Interviewer: The target is a plasmid pRiA4b Orf3-like domain-containing protein from bacteria: MKNQIFKFRVSIDKRIYRVLEVKGGMSLYKFAETITKAYDFYFDHCFGFFNVTQGNIFDSEEVYELFTDLEDCESTPGAKGVKKEYVSAVFHPGKKMTFYFDYGDDWHFLTECLEVNEPNSQKKYPQVVEAKGKIEQYPIYDDEDEEDFDDDAFEEAINQR

The starting design is a 63-residue minibinder: PRYEYIPLRKKRRTVEVFKFENDDGTYTLKIFYKKNGEHMARTLVVSKEEAEEIIEELRELYR

Predicted structure:
């Protein structure tokens, strides 16, 4: 399964989606990064995969969060991490999860495994095989308004403790 | 118990702050950021007053 190709539809809604092909051995961390790249998002926030896809995702019983890997604790009780869990262990054809990205902006991507195939020697993976619709991560900000991370000021604010 | 997301003023920065009140009255702050292409975290267990001070300092940094 780790060498097989998992095909996903990853959608905000029926008009805005990406179809991806990834290796089954890809970590959920790399899968999250792959999704954000397919949407031209910066991979700049915390995230998770949640099994509830309709309603409140925080009612989910199957959860994989970056929180868990970074701090050995859970934002959501019972959550697993994303760095040691991989696509083929979590997904199978027909399975849906919510990819939740950015706890401030609350991006929800419906992540559906469509099929599993043998790799094609003429393709490189991961790849985007279909893209529909546009969405901007930061639609009301000018790119010139972005601030660089100031390590010294940040460290001073939290390390005096 | 769930963590409370603490919004900072600018959403384009990588810093995310979560707060949880512990049973003993202390607070756990989870501070997430990205540095040199890597997701990073700091955990602080502090008094209520210290938690409020740290959050305000971060808000001023990222106002």
């Amino acid at each position: 399964m780790k060498n097989q190709i998992f095909k996903f539809r990853v959608s905000i809604d029926k008009r805005i989606y990406r179809v991806l092909e990834v290796k089954g051995g890809m970590s959920l961390y790399k899968f999250a990064e792959t999704i954000t790249k397919a949407y031209d998002f910066y991979f700049d926030h915390c995230f998770g995969f949640f099994n509830v896809t309709q309603g409140n995702i925080f009612d989910s019983e199957e959860v994989y969060e970056l929180f868990t890997d970074l701090e050995d604790c859970e934002s959501t009780p019972g959550a697993k991490g994303v760095k040691k869990e991989y696509v083929s262990a979590v997904f199978h054809p027909g399975k849906k999860m919510t990819f939740y990205f950015d706890y401030g902006d609350d991006w929800h991507f419906l992540t559906e495994c469509l099929e599993v195939n043998e790799p094609n020697s003429q393709k490189k993976y991961p790849q985007v095989v279909e893209a529909k619709g546009k969405i901007e991560q930061y639609p009301i900000y000018d790119d010139e308004d972005e601030e660089d991370f100031d390590d010294d000021a940040f460290e001073e604010a939290i390390n005096q403790r | 118990p769930r963590y409370e997301y603490i919004p900072l003023r600018k959403k384009r920065r990588t810093v995310e702050v979560f707060k949880f009140e512990n049973d003993d009255g202390t607070y756990t702050l989870k501070i997430f950021y990205k540095k040199n292409g890597e997701h990073m975290a700091r955990t602080l267990v502090v008094s209520k007053e210290e938690a409020e001070e740290i959050i305000e300092e971060l808000r001023e940094l990222y106002r």

Where does it sit?

Designer: Its strands lie across the target's His45, Cys46, Phe67 and Leu70, while its helix meets Phe154 and Ile158 in the target's acidic tail. All structures and binding changes here come from computation, not from lab measurement. Each design mutates the parent sequence, meaning the best binder so far.

Interviewer: Take lysine in place of Glu16 and asparagine in place of Lys30. Glu16, in the second strand, hydrogen-bonds to the backbone of target Cys46 and Tyr103. Lys30, in the third, forms a salt bridge with target Glu71. Do these mutations disrupt association?

Designer: Yes, predicted association is severely disrupted, and no reliable pose emerges. Reversing one charge and removing another may undo those polar contacts, but either mutation could be responsible.

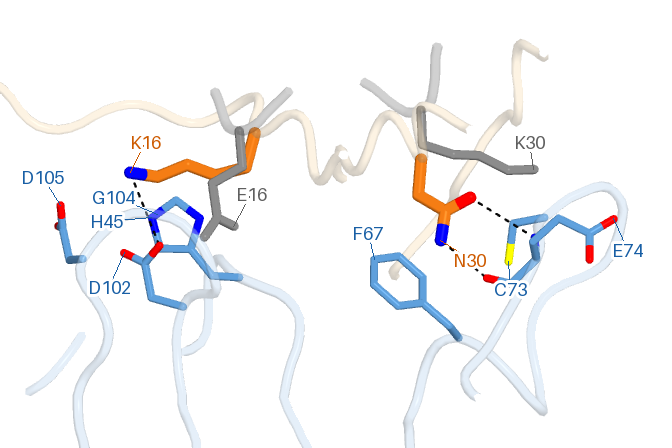
Positions 16 and 30 mutated to lysine and asparagine near target His45, Phe67 and Asp102, with old side chains gray, new ones orange and target residues blue. In every panel, a dashed line is a polar contact in that particular model; the text follows the consensus of the predictions, so the two can differ.

Interviewer: Rate serine in place of Pro1 with glycine in place of Arg12. Both are in loops: Pro1 grazes target Ser75, while Arg12 rests against target Tyr138, Tyr141, Asp145 and Glu146.

Designer: Beneficial, most likely, so this becomes the parent sequence. Neither new residue keeps a steady contact, but the pose shifts: binder Arg9 reaches target Tyr138, and binder Arg13 pairs with target Asp151. Glycine may let the loop settle differently, though the serine's share is unknown.

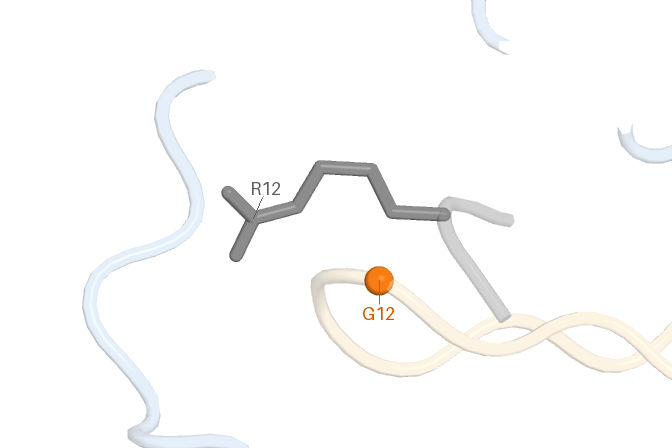
Glycine in place of Arg12, with the old binder laid onto the new pose.

Interviewer: His39, in the fourth strand, hydrogen-bonds to target Tyr29 and the His45 backbone, and touches target Phe43 and Leu66. Helix residue Glu57 skims target Ala157. Assess whether arginine in place of His39 with lysine in place of Glu57 damages binding.

Designer: It does; predicted binding suffers badly, with no credible placement. A long, charged arginine may suit that largely hydrophobic pocket poorly, although the lysine could contribute.

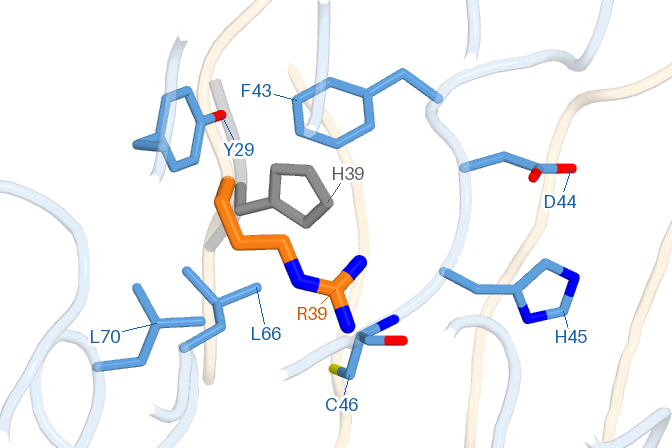
Arginine in place of His39, laid onto the earlier pose near target Tyr29, Phe43 and Leu66.

Interviewer: Loop residue Lys11 leans on target Glu144. Does glycine in place of Lys11 improve complementarity?

Designer: Yes, predicted binding improves, and the mutation is carried forward. Gly11 only brushes target Asp142 and Glu146, but two hydrogen bonds appear: binder Gly12's backbone to target Glu146, and binder Tyr5 to target His45. A more flexible loop probably helps its neighbours find partners.

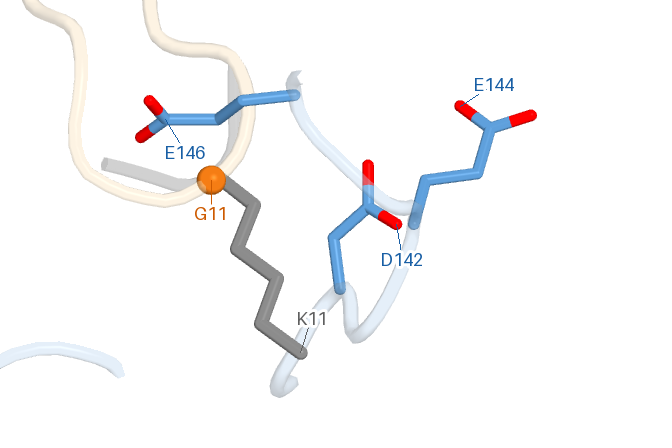
Glycine in place of Lys11, near target Asp142, Glu144 and Glu146.

Interviewer: Glu38, in the fourth strand, lightly touches target Tyr29, and helix residue Leu58 sits against target Phe154 and Ile158. How does glutamine in place of Glu38 with serine in place of Leu58 compare with the parent sequence?

Designer: It falls far short in predicted affinity, and its position becomes uncertain. I suspect the small, polar serine, which cannot cover those hydrophobic residues as leucine does, but it isn't tested alone.

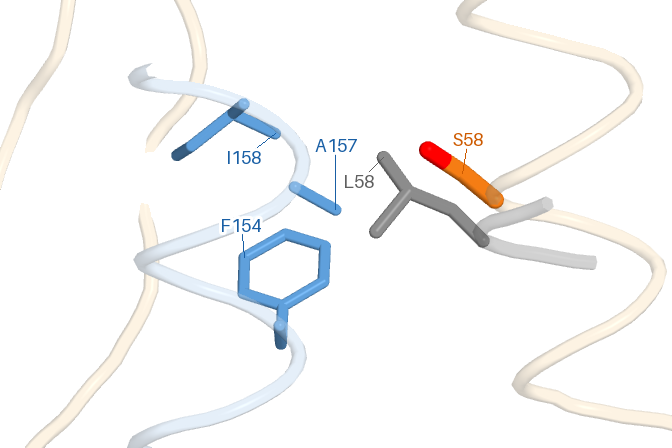
Serine in place of Leu58, near target Phe154, Ala157 and Ile158.

Interviewer: Now arginine in place of Gly12, whose backbone bonds to target Glu146, and arginine in place of Phe20, a second-strand residue grazing target Glu74. Where does that land?

Designer: Far below the parent sequence, by prediction. Arg12 touches target Tyr42 and Glu146 without that backbone bond, and Arg20 finds no lasting partner. Binder Tyr5 loses its bond to target His45, and binder Phe18 leaves target Tyr103. Positive charge alone seems insufficient, even on an acidic target.

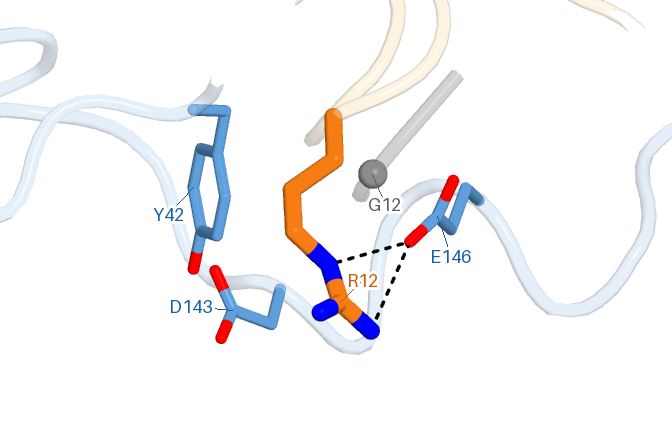
Arginine in place of Gly12, near target Tyr42, Asp143 and Glu146.

Interviewer: Consider tryptophan in place of His39, in the target's Tyr29 pocket, and lysine in place of Leu61, a helix residue against target Ala153 and Phe154. Do they disrupt association?

Designer: Yes, severely in the prediction, which gives no dependable pose. Tryptophan may be too bulky for the pocket, or lysine may put charge on a hydrophobic patch.

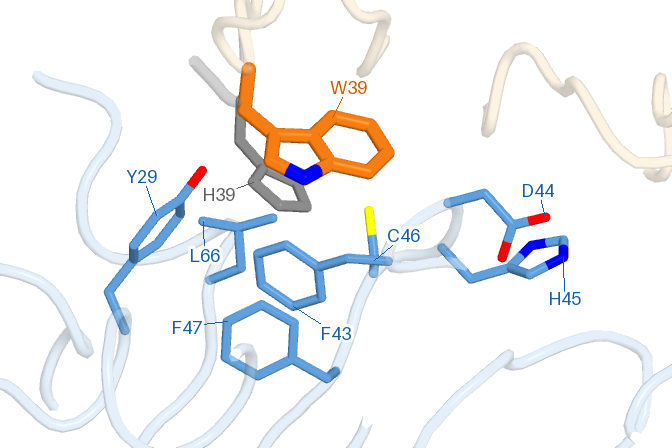
Tryptophan in place of His39, near target Tyr29, Phe43, His45 and Leu66.

Interviewer: Rate phenylalanine in place of Tyr5. This first-strand tyrosine bonds to target His45 and lies against target Tyr103 and Gly104.

Designer: Harmful, most likely. The ring keeps its packing, but without the hydroxyl the bond to His45 disappears, which probably explains the decline. Binder Thr14 also moves its hydrogen bond to the backbone of target Asp44.

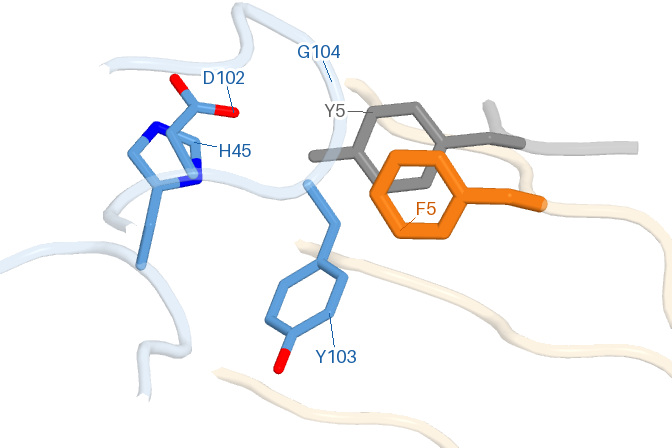
Phenylalanine in place of Tyr5, near target His45, Tyr103 and Gly104.

Interviewer: Thr14, in the second strand, hydrogen-bonds to target Asp44. Assess whether isoleucine in place of Thr14 damages binding.

Designer: It does; modelled binding suffers. Isoleucine touches target Asp44 and His45 but cannot hydrogen-bond through its side chain, and binder Tyr5 loses its bond to His45. A larger, nonpolar group seems to unsettle this polar corner.

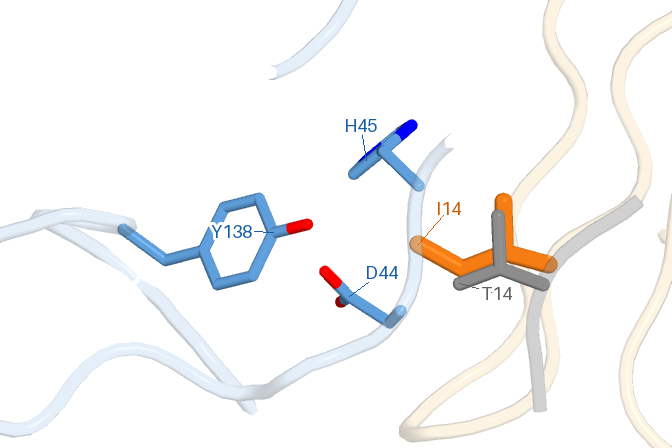
Isoleucine in place of Thr14, near target Asp44, His45 and Tyr138.

Interviewer: Lys34, in the third strand, bonds to the backbone of target Phe43. Does leucine in place of Lys34 improve complementarity?

Designer: No, predicted binding is essentially unchanged, so lysine stays. Leucine rests against target Asp44, and binder His39 gains a backbone hydrogen bond to target Tyr29, perhaps offsetting the lost bond.

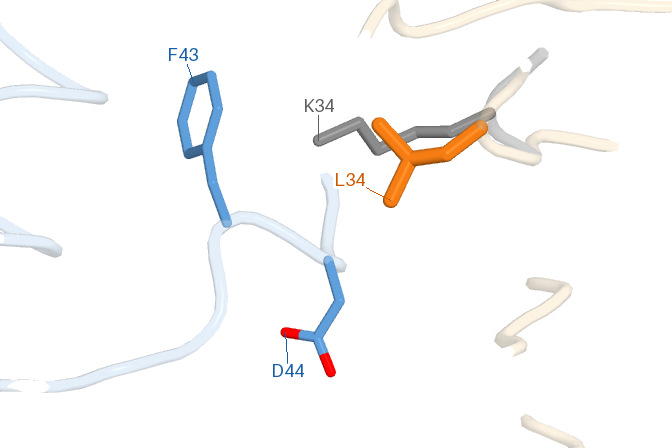
Leucine in place of Lys34, near target Phe43 and Asp44.

Interviewer: Gly12 and Thr14 bond to target Glu146 and Asp44, respectively. How does arginine in place of Gly12 with isoleucine in place of Thr14 compare with the parent sequence?

Designer: It falls short in predicted affinity. Arg12 bonds to target Tyr42, but both original bonds go, as does binder Tyr5's to target His45. The arginine apparently fails to compensate for the isoleucine.

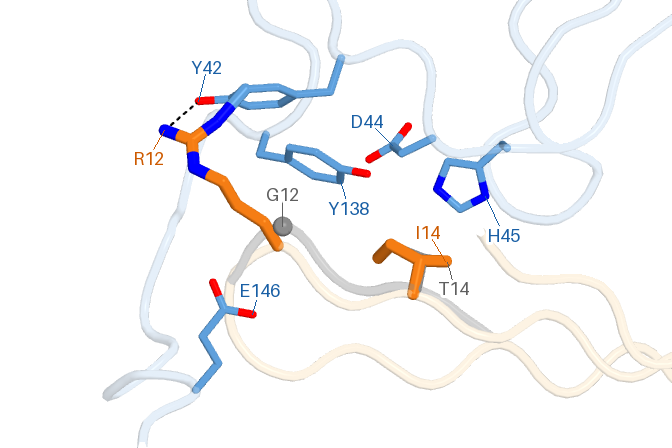
Arginine and isoleucine in place of Gly12 and Thr14, near target Tyr42, Asp44 and Glu146.

Interviewer: Take arginine in place of Phe20, beside target Glu74, and tryptophan in place of Tyr33, a third-strand residue against target Phe154 and Ile158. Where does this design land?

Designer: Below the parent sequence, as computed. Yet Arg20 forms a salt bridge with Glu74, Trp33 keeps both partners, and binder Tyr3 and Lys30 gain bonds to Glu74. The contacts don't explain the decline.

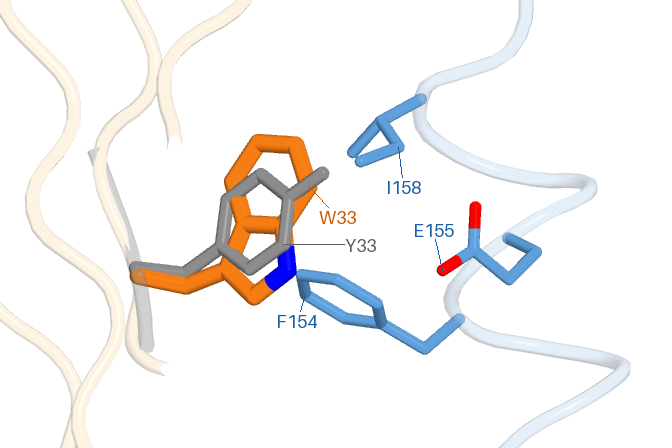
Tryptophan in place of Tyr33, near target Phe154, Glu155 and Ile158.

Interviewer: Phe32, in the third strand, covers target Cys46, Phe67 and Leu70. Does valine in place of Phe32 disrupt association when paired with arginine in place of Gly12, the residue bonded to target Glu146?

Designer: Yes, predicted association weakens. Valine keeps Cys46 and Leu70 but not Phe67, while binder Phe18 reaches Cys46. Arg12 trades the Glu146 bond for contact with target Tyr42, and binder Leu58 leaves target Ile158. Since Arg12 appears in other weaker designs, valine may not be the cause.

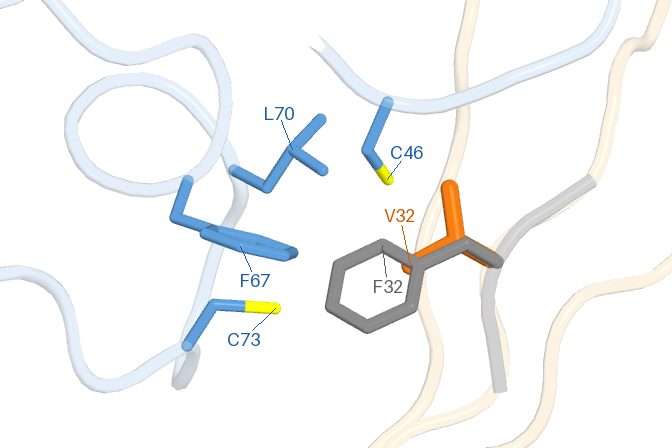
Valine in place of Phe32, near target Cys46, Phe67, Leu70 and Cys73.

Interviewer: Rate isoleucine in place of Thr14 with phenylalanine in place of His39. That removes side chains bonded to target Asp44, Tyr29 and His45.

Designer: Harmful, most likely. Ile14 touches target Asp44 and His45, while Phe39 contacts both, plus target Tyr29, Phe43, Leu66 and Leu70. Isoleucine is unfavorable alone, so it could account for the result.

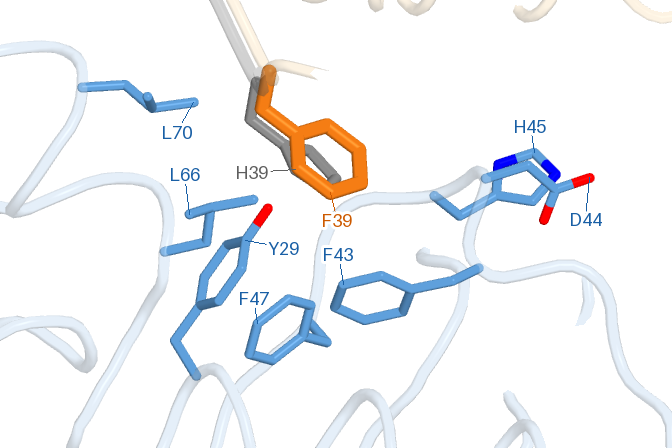
Phenylalanine in place of His39, near target Tyr29, Phe43, Leu66 and Leu70.

Interviewer: Arg42, in the fourth strand, touches target Ile158 and bonds to target Asn159. Helix residue Tyr62 meets target Phe149 and Phe154. Assess whether glutamine in place of Arg42 with isoleucine in place of Tyr62 damages binding.

Designer: It does; predicted binding suffers greatly, and no convincing arrangement remains. Both replacements are shorter and may loosen the hold on the target's tail, though their effects can't be separated.

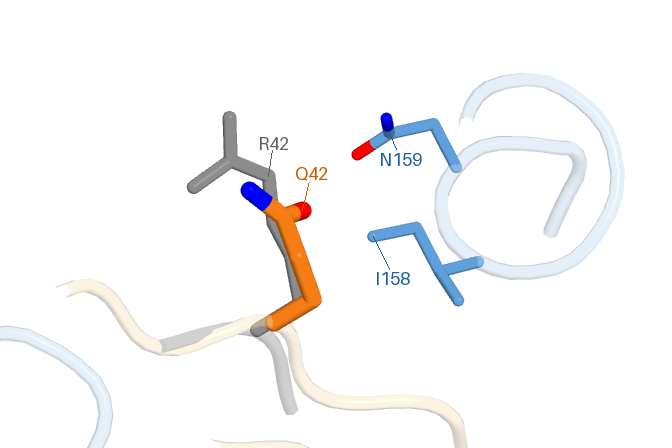
Glutamine in place of Arg42, laid onto the earlier pose near target Ile158 and Asn159.

Interviewer: Phe32 covers target Cys46, Phe67 and Leu70, and His39 occupies the target's Tyr29 pocket. Does valine in place of Phe32 with phenylalanine in place of His39 improve complementarity?

Designer: Yes, predicted binding improves, giving a new parent sequence. Phe39 again contacts the pocket broadly, and Val32 keeps Cys46 and Leu70. Binder Phe18 reaches Cys46, and binder Lys30 meets target Phe67 and Cys73. Better packing seems to outweigh the hydrogen bonds lost at binder positions 12, 14 and 39. Neither mutation is isolated, so the credit belongs to the pair.

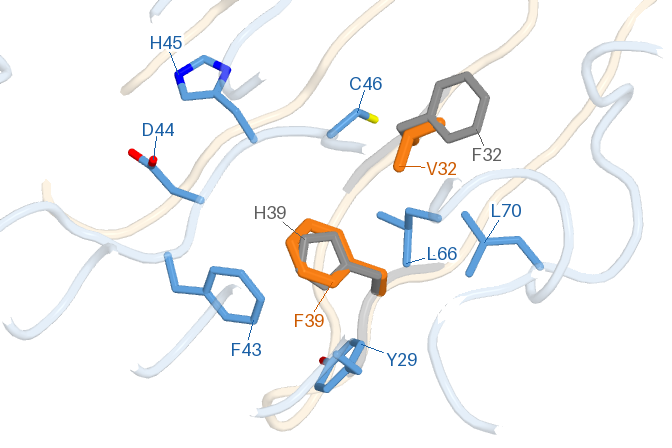
Valine and phenylalanine in place of Phe32 and His39, near target Tyr29, Phe43, Cys46 and Leu70.

Interviewer: Gly12 now only brushes target Glu146, and Thr14 skims target Asp44 and His45. How does arginine in place of Gly12 with isoleucine in place of Thr14 compare with this parent sequence?

Designer: It falls short in predicted affinity. The pose shifts, with Arg12 forming a salt bridge to target Asp44 and Ile14 meeting target Glu147 and Phe149. Binder Tyr5 loses its bond to target His45, and binder Arg9 leaves target Tyr138. Larger side chains here may displace more useful contacts.

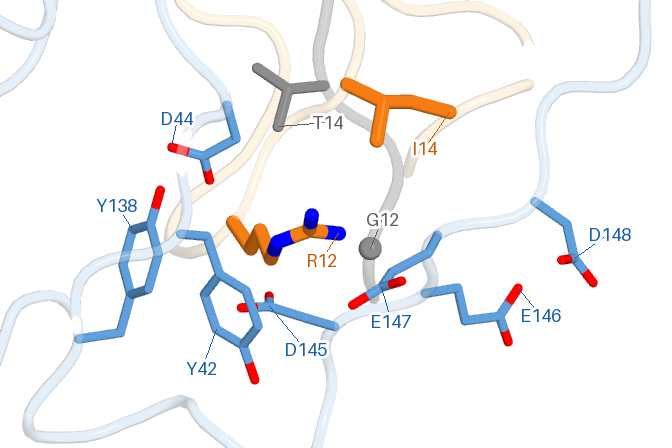
Arginine and isoleucine in place of Gly12 and Thr14, near target Tyr42, Asp44 and Glu147, with the old binder laid onto the new pose.

Interviewer: Which design is best overall?

Designer: The one carrying Ser1, Gly11, Gly12, Val32 and Phe39, with a confident modelled interface and far better predicted binding than the start: SRYEYIPLRKGGRTVEVFKFENDDGTYTLKIVYKKNGEFMARTLVVSKEEAEEIIEELRELYR

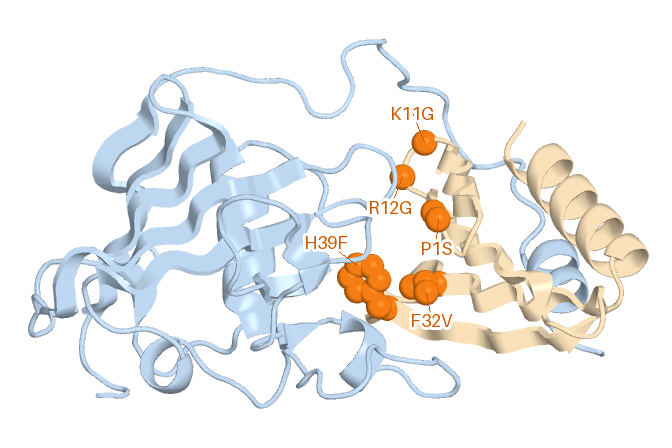
The whole final complex, with the target pale blue, the binder pale orange and side chains that differ from the start as orange spheres.

Interviewer: What does this target want from a binder?

Designer: The predictions favor phenylalanine at binder position 39, among target Tyr29, Phe43 and Leu66, paired with valine at 32 over target Cys46 and Leu70. They favor glycines at 11 and 12, a small polar threonine at 14, and tyrosine at 5, whose hydroxyl reaches target His45.

Binder Tyr33, Leu58, Leu61 and Tyr62 provide hydrophobic cover around target Phe154, while Glu16, Lys30 and Arg42 supply hydrogen bonds. These look worth keeping, though the evidence comes from paired mutations. Position 34 tolerates leucine.

The predictions argue against phenylalanine at 5 and isoleucine at 14. Less directly, they disfavor arginine at 12 or 20, arginine or tryptophan at 39, and polar replacements for the helix leucines at 58 and 61.